# An antibody Fv against a PepSY domain-containing protein

A phenylalanine, flanked by valine and proline, marks a greasy loop on our target, a PepSY domain-containing protein. All structures and binding effects described here come from computation, and none has been measured.

Target: MSYVDPDYKTKKAFKEAVTAGIEHRTYSYAGVFPTKQDGHDVIEGPHYPKAHAWYAEVEVSDGVVIKVVA

Starting Fv: VH: EVQLQESGPSLVKPSQTLSLTCSVTGDSITSNANNWIRKFPGNKLEYMGYINYKGDTHYNPSLESRISITRDTSKNQYYLQLNSVTTEDTATYFCARRSDDKNGSYWGQGTTLTVSS VL: QAVVTQESALTTSPGETVTLTCRSSTGAITTSDNVNWVQEKPDHLFTGLIGGTSKRLPGVPARFSGSLIGDKAALTITGAQTEDEAIYFCALTGSHSLVFGGGTKLTVL

Modelled complex:
Amino acid sequence: MSYVDPDYKTKKAFKEAVTAGIEHRTYSYAGVFPTKQDGHDVIEGPHYPKAHAWYAEVEVSDGVVIKVVA
Amino acid sequence: EVQLQESGPSLVKPSQTLSLTCSVTGDSITSNANNWIRKFPGNKLEYMGYINYKGDTHYNPSLESRISITRDTSKNQYYLQLNSVTTEDTATYFCARRSDDKNGSYWGQGTTLTVSS
Amino acid sequence: QAVVTQESALTTSPGETVTLTCRSSTGAITTSDNVNWVQEKPDHLFTGLIGGTSKRLPGVPARFSGSLIGDKAALTITGAQTEDEAIYFCALTGSHSLVFGGGTKLTVL
């Protein structure tokens, strides 16, 4: 799983931002290795305050989310 | 070129506190997460924790009561403190991070710590 | 807690294709996971090979490739070289952690 900035409270907010064309580069918080650069990934959020309340399946190209698929 | 170098003592007595430094050159510690990893005798690697670009920390639950990771952004260094060490903490300690610009994975050469009476 | 399992040792010959595997105790490794591979040579020389399951890191020879095979992750060396003799670790990316496998000692004879 990977993360994006900003830390969206809801999946809906994330999906709306992707549709609006806001660029989202994927992260790993344990940043020793690059995240998946192309293909399928899963975005998890929020990381704060504690519980991860949502996840979204995405397509990534060159490290950037290009669409939400589920 | 991104380079990481660990420094600290090679010998610590049981119950003491281990303190290590990772010096980073070629990249800012405020550009990505800054990680500590250790390798035990017998080739077991353990992820210890990170301090991220904003200064937030996360620790391996097995270490959470004993570990502290801090940083000094003016020196471009980050630190590991491990309290109440035992012989089970004998390992080679590595700092590691990725670079945003290079899309690579960078590891220090490691520093070997022995915990012995 | 996830346990990540690798072959403890494999032997190959120069020019041969060898595949190292990485298995999780929590279930199949899928495209939802991020699998990483790192090479260790003497004296504690760690070189990152693969990130994000299949992304070859800069400077890594093209003979190294990462993939998913069945329910496992795999590192394939196509045309092994004598300098590929090393210990290879896989790591699964967690939310705030890496979970390392036990490492595979690859011998090239």

Numbering runs sequentially along each chain. Initially, both antibody chains surround the target's G31–V32–F33–P34 loop. Each mutant is built on and compared with the reference, the best design so far.

## 1. Heavy-chain R98Y + light-chain N34Y

The pair ranks far lower. In CDR-H3, R98 makes a backbone hydrogen bond with target G31 and rests against P34, while N34 in CDR-L1 only grazes target S2, T35 and K36. The mutant has no reliable pose to show which change matters.

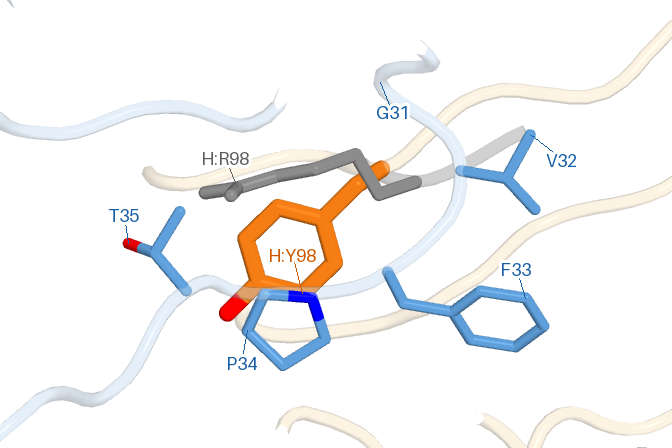
Heavy-chain R98Y beside target G31–T35, with the old side chain gray, the new one orange and the target blue. These views use one predicted model apiece and draw its polar contacts as dashes; the discussion ignores those that don't recur across predictions.

## 2. Light-chain N34Y

Alone, this change brings a large predicted loss, again without a trustworthy pose. Asparagine's slight contacts evidently do not imply room for a ring. This change could account for the previous result by itself.

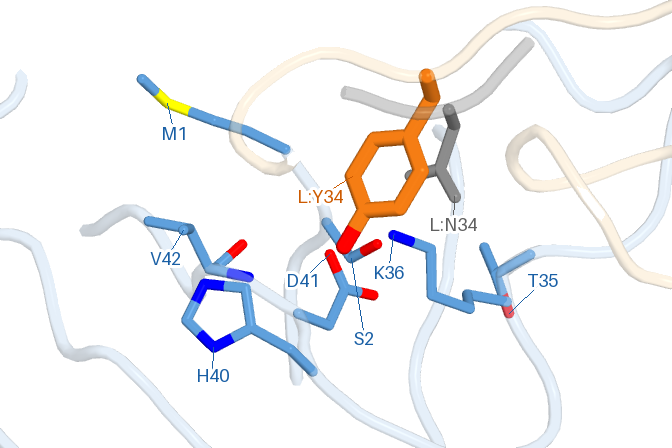
Light-chain N34Y laid onto the earlier pose, near target S2, T35 and K36.

## 3. Heavy-chain N35L + R97I

The calculation strongly disfavors this mutant and cannot place it with confidence. N35 in CDR-H1 hydrogen-bonds to the target's G31 backbone, which leucine's side chain cannot do. R97 only skims target G31 and V32, but either change could be responsible.

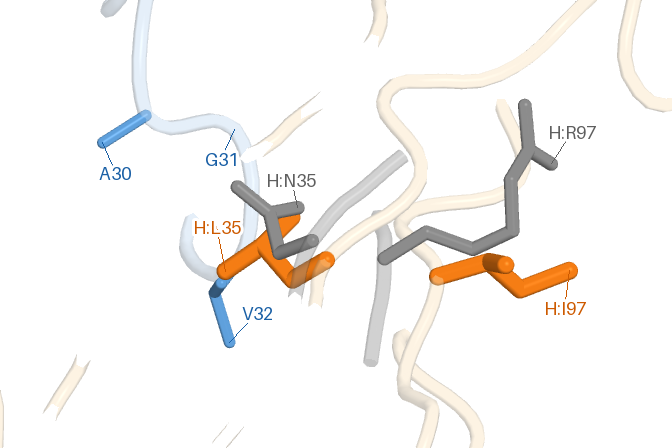
Heavy-chain N35L + R97I laid onto the earlier pose, beside target A30, G31 and V32.

## 4. Heavy-chain R98Y + light-chain S32Y

This combination is predicted to stabilize the complex and becomes the reference. Heavy-chain Y98 keeps the backbone bond to target G31 and covers V32, F33 and P34, a sensible setting for an aromatic ring. Light-chain Y32 lies across target strand residues H40, D41, V42 and E57, where serine made only glancing contacts.

Nearby, light-chain T31 gains a hydrogen bond to target H40, and light-chain N34 bonds to the P34 backbone and packs against K36. Neither tyrosine can be credited separately.

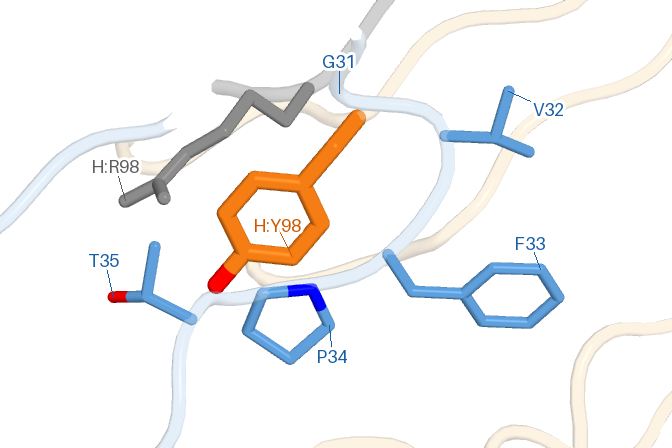
Heavy-chain R98Y against target G31, V32, F33 and P34.

## 5. Heavy-chain A96S + light-chain Y32H

The mutant ranks much worse, and its pose is uncertain. Serine adds polarity where heavy-chain A96 touches target V32, and histidine offers the target's strands a smaller ring than tyrosine. Either may weaken packing.

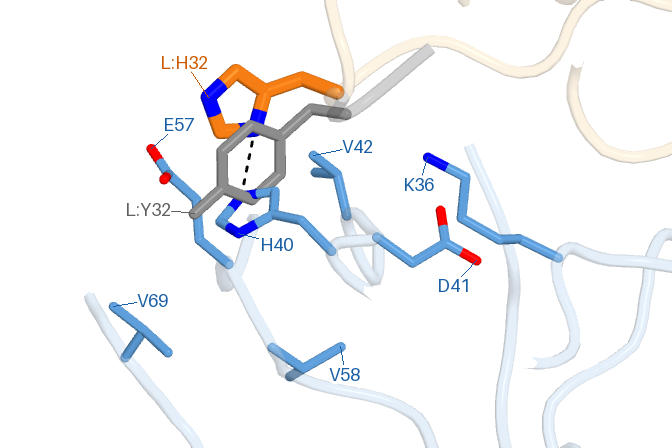
Light-chain Y32H near target H40, D41, V42 and E57.

## 6. Heavy-chain R97Q

A large predicted loss follows, although both side chains merely brush target G31 and V32. Elsewhere, heavy-chain S105 leaves target F33 and light-chain H96 loses its bond to Y3, while other packing appears. The local contacts do not explain the result; arginine may support the shape of CDR-H3.

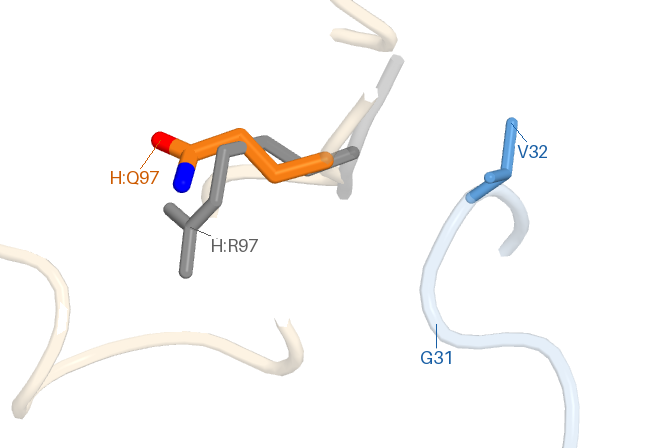
Heavy-chain R97Q beside target G31 and V32.

## 7. Heavy-chain Y98R + S105G

These changes rank far lower and yield no dependable pose. They remove the ring covering target V32–P34 and the serine that bonds to V32's backbone and touches F33. Both alter the hold on the same loop, so their effects cannot be separated.

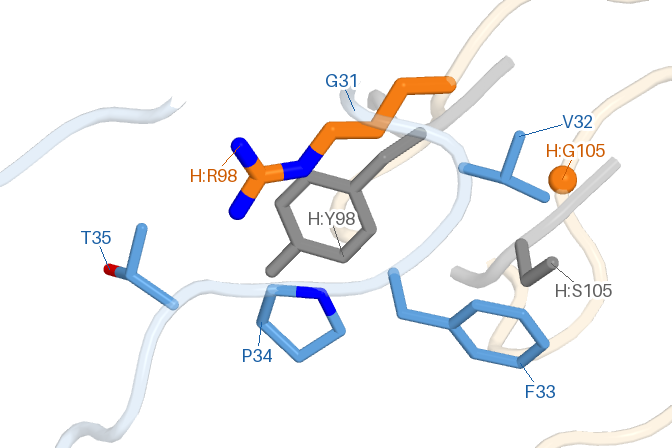
Heavy-chain Y98R + S105G laid onto the earlier pose, along target G31–T35.

## 8. Heavy-chain Y53K

The calculation favors this change, which carries forward into the new reference. In CDR-H2, Y53 was lying against target Y27, whereas lysine finds no lasting partner. Light-chain G52 regains a backbone bond with target P34, T53 of that chain meets K36, and its bond to target Y3 passes from H96 to S95. The benefit may therefore be indirect, through a slight reseating of the Fv.

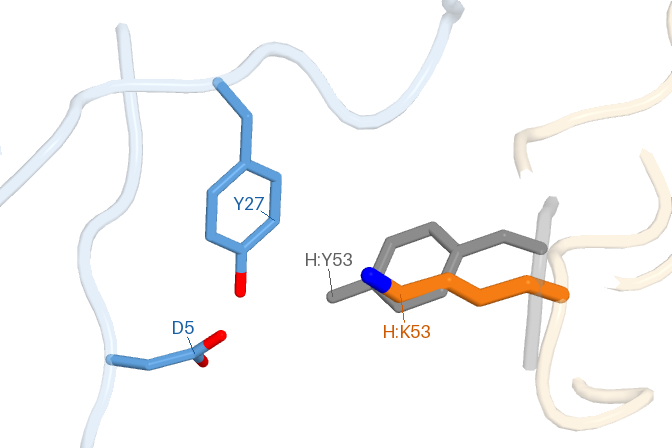
Heavy-chain Y53K near target D5 and Y27.

## 9. Heavy-chain D56Y + light-chain N34Y

Together these are predicted to destabilize the complex substantially. Heavy-chain Y56 reaches target H47 and Y48, where aspartate had no steady contact, but neighboring T57 and H58 let go of Y48. Light-chain Y34 trades the P34 backbone bond for bonds to target K36 and D41. New contacts can evidently displace existing ones.

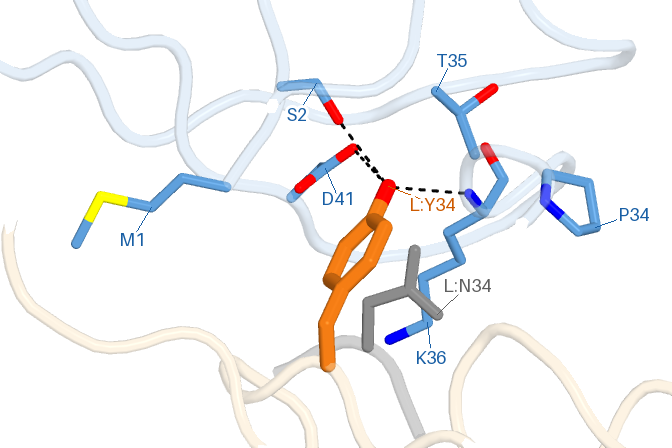
Light-chain N34Y among target P34, T35, K36 and D41.

## 10. Light-chain N34Y

On the current reference, the single change again ranks far worse. Tyrosine bonds to target D41 instead of P34, light-chain T31 loses target H40, and heavy-chain T57 loses its bond to Y48. The bulky ring probably disturbs how CDR-L1 sits.

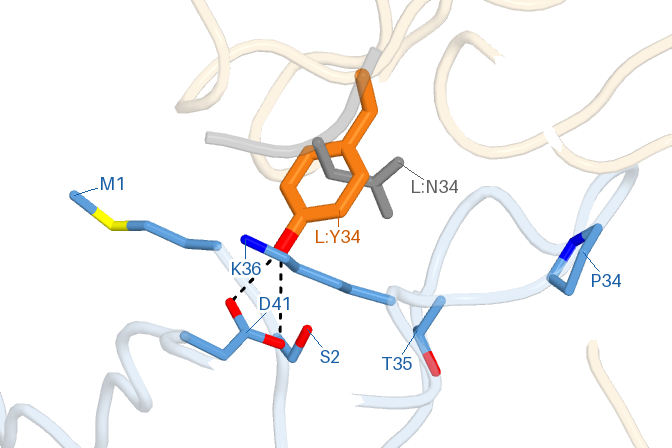
Light-chain N34Y with target P34, K36 and D41.

## 11. Heavy-chain D100L + light-chain N34Y

The result is another large predicted loss. Neither aspartate nor leucine at heavy-chain 100 steadily engages the target. Light-chain Y34 again bonds to target D41 in place of P34, so leucine offers no evident rescue.

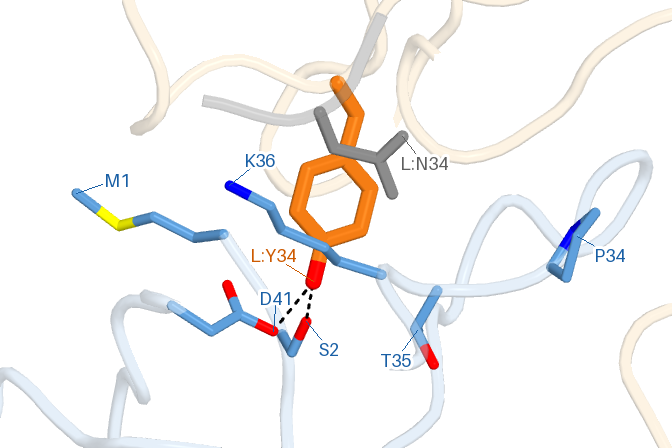
Light-chain N34Y beside target T35, K36 and D41.

## 12. Heavy-chain R97K + light-chain Y32R

This pair is heavily disfavored by the calculation. Lysine, like arginine before it, scarcely reaches target G31 and V32. Light-chain R32 forms a salt bridge with target E57 but gives up packing on D41 and V42. Charge pairing may be a poor substitute for a broad ring, though the heavy-chain change could also contribute.

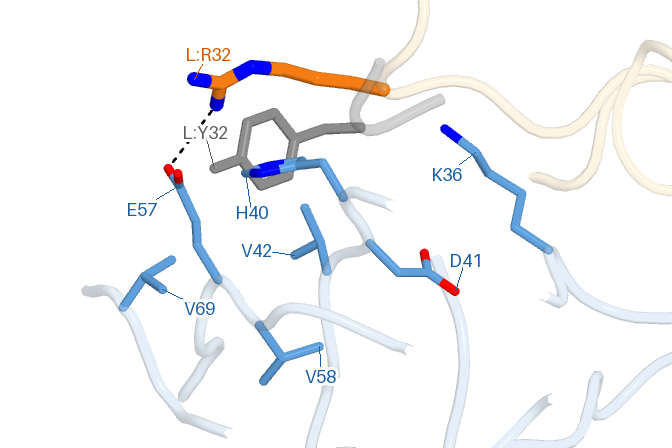
Light-chain Y32R near target H40, V42 and E57.

## 13. Heavy-chain D101K + light-chain N34Y

The mutant ranks much lower. Heavy-chain 101 has no persistent target contact with either charge. Light-chain Y34 bonds to target S2 and D41, but the P34 bond disappears and light-chain T31 again parts from H40, as with N34Y alone.

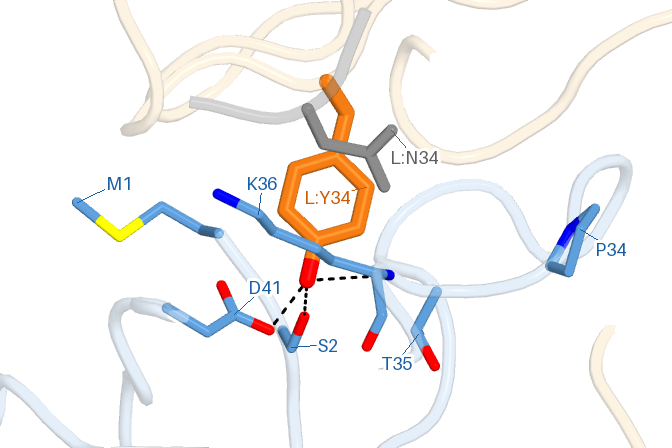
Light-chain N34Y near target S2, K36 and D41.

## 14. Light-chain Y32S + D33H

Considerable destabilization is predicted. S32 makes a backbone bond with target M1 but abandons the strand surface that tyrosine covered. H33 lacks the backbone bond D33 made to target K36. Both changes plausibly loosen CDR-L1.

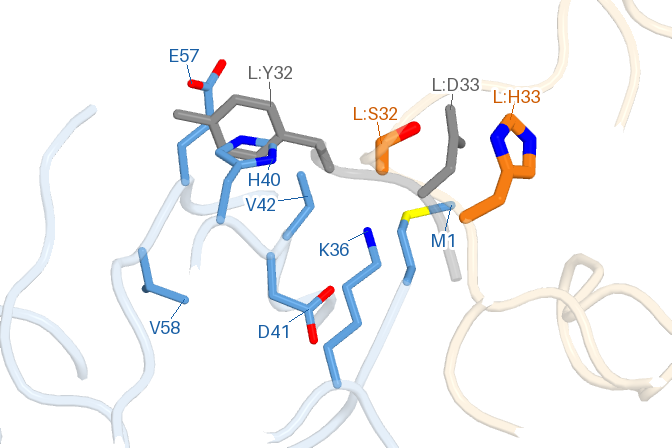
Light-chain Y32S + D33H near target M1, K36, H40 and V42.

## 15. Heavy-chain Y50M + light-chain Y32H

These changes rank far worse. Methionine in CDR-H2 still touches target Y29, though without an aromatic face. Light-chain H32 retains target V42 and E57 but loses H40 and D41. Reduced coverage is a plausible cause, but histidine is not tested alone.

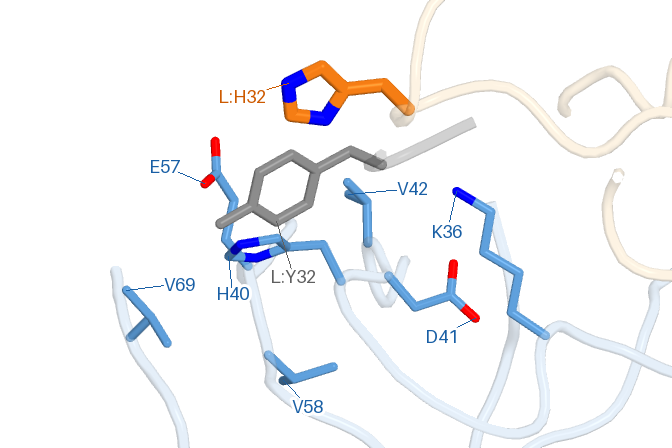
Light-chain Y32H beside target H40, D41, V42 and E57.

## 16. Heavy-chain Y98R + light-chain Y32R

The predicted loss is large, and no convincing pose emerges. Flexible, charged side chains replace the rings on the target's hydrophobic loop and strands, presumably fitting one or both surfaces less well.

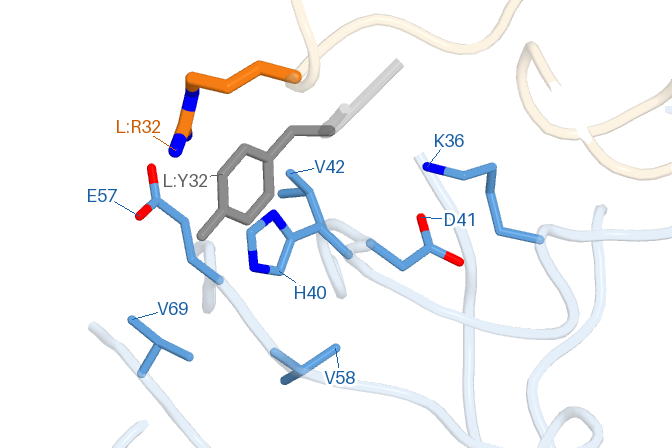
Light-chain Y32R laid onto the earlier pose, near target H40, D41, V42 and E57.

## 17. Light-chain N34L

Leucine is strongly disfavored by the calculation. It packs against target T35 and K36 but cannot make asparagine's bond to the P34 backbone, and light-chain T53 loses K36. Taken with the tyrosine mutants, this suggests that the position needs a compact, polar side chain.

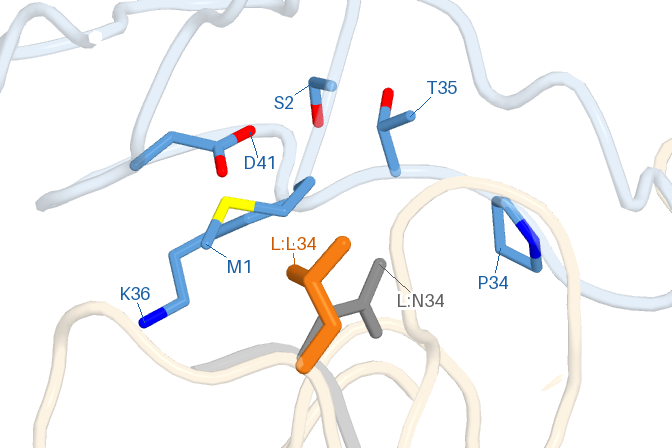
Light-chain N34L beside target P34, T35 and K36.

## What this target wants

The best design is mutant 8, carrying heavy-chain Y53K + R98Y and light-chain S32Y. It ranks far higher than the start, with moderate confidence in its predicted interface.

Final Fv: VH: EVQLQESGPSLVKPSQTLSLTCSVTGDSITSNANNWIRKFPGNKLEYMGYINKKGDTHYNPSLESRISITRDTSKNQYYLQLNSVTTEDTATYFCARYSDDKNGSYWGQGTTLTVSS VL: QAVVTQESALTTSPGETVTLTCRSSTGAITTYDNVNWVQEKPDHLFTGLIGGTSKRLPGVPARFSGSLIGDKAALTITGAQTEDEAIYFCALTGSHSLVFGGGTKLTVL

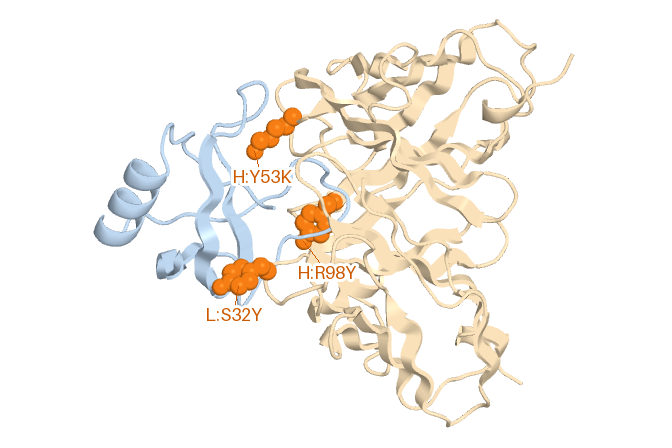
The final complex, with the target pale blue, the Fv pale orange and the changed side chains as orange spheres.

The predictions favor enclosing the target's G31–P34 loop with nonpolar surfaces while hydrogen-bonding to its backbone. Heavy-chain A96, Y98 and W107 and light-chain L57 and L98 supply packing. Heavy-chain Y98 and S105 and light-chain N34 and G52 supply the bonds. On the flanks, light-chain Y32 covers the strands around target V42, and heavy-chain Y50 meets target Y29.

The preferred side chains are tyrosines at heavy-chain 98 and light-chain 32, supported as a pair, and a small, polar asparagine at light-chain 34. Heavy-chain 97 does best as arginine and heavy-chain 53 as lysine, although neither engages the target much.

The calculations argue against tyrosine or leucine at light-chain 34, against glutamine at heavy-chain 97, and against combinations that remove either introduced tyrosine. An added hydrogen bond or salt bridge is no assurance of a predicted gain when established contacts are lost with it.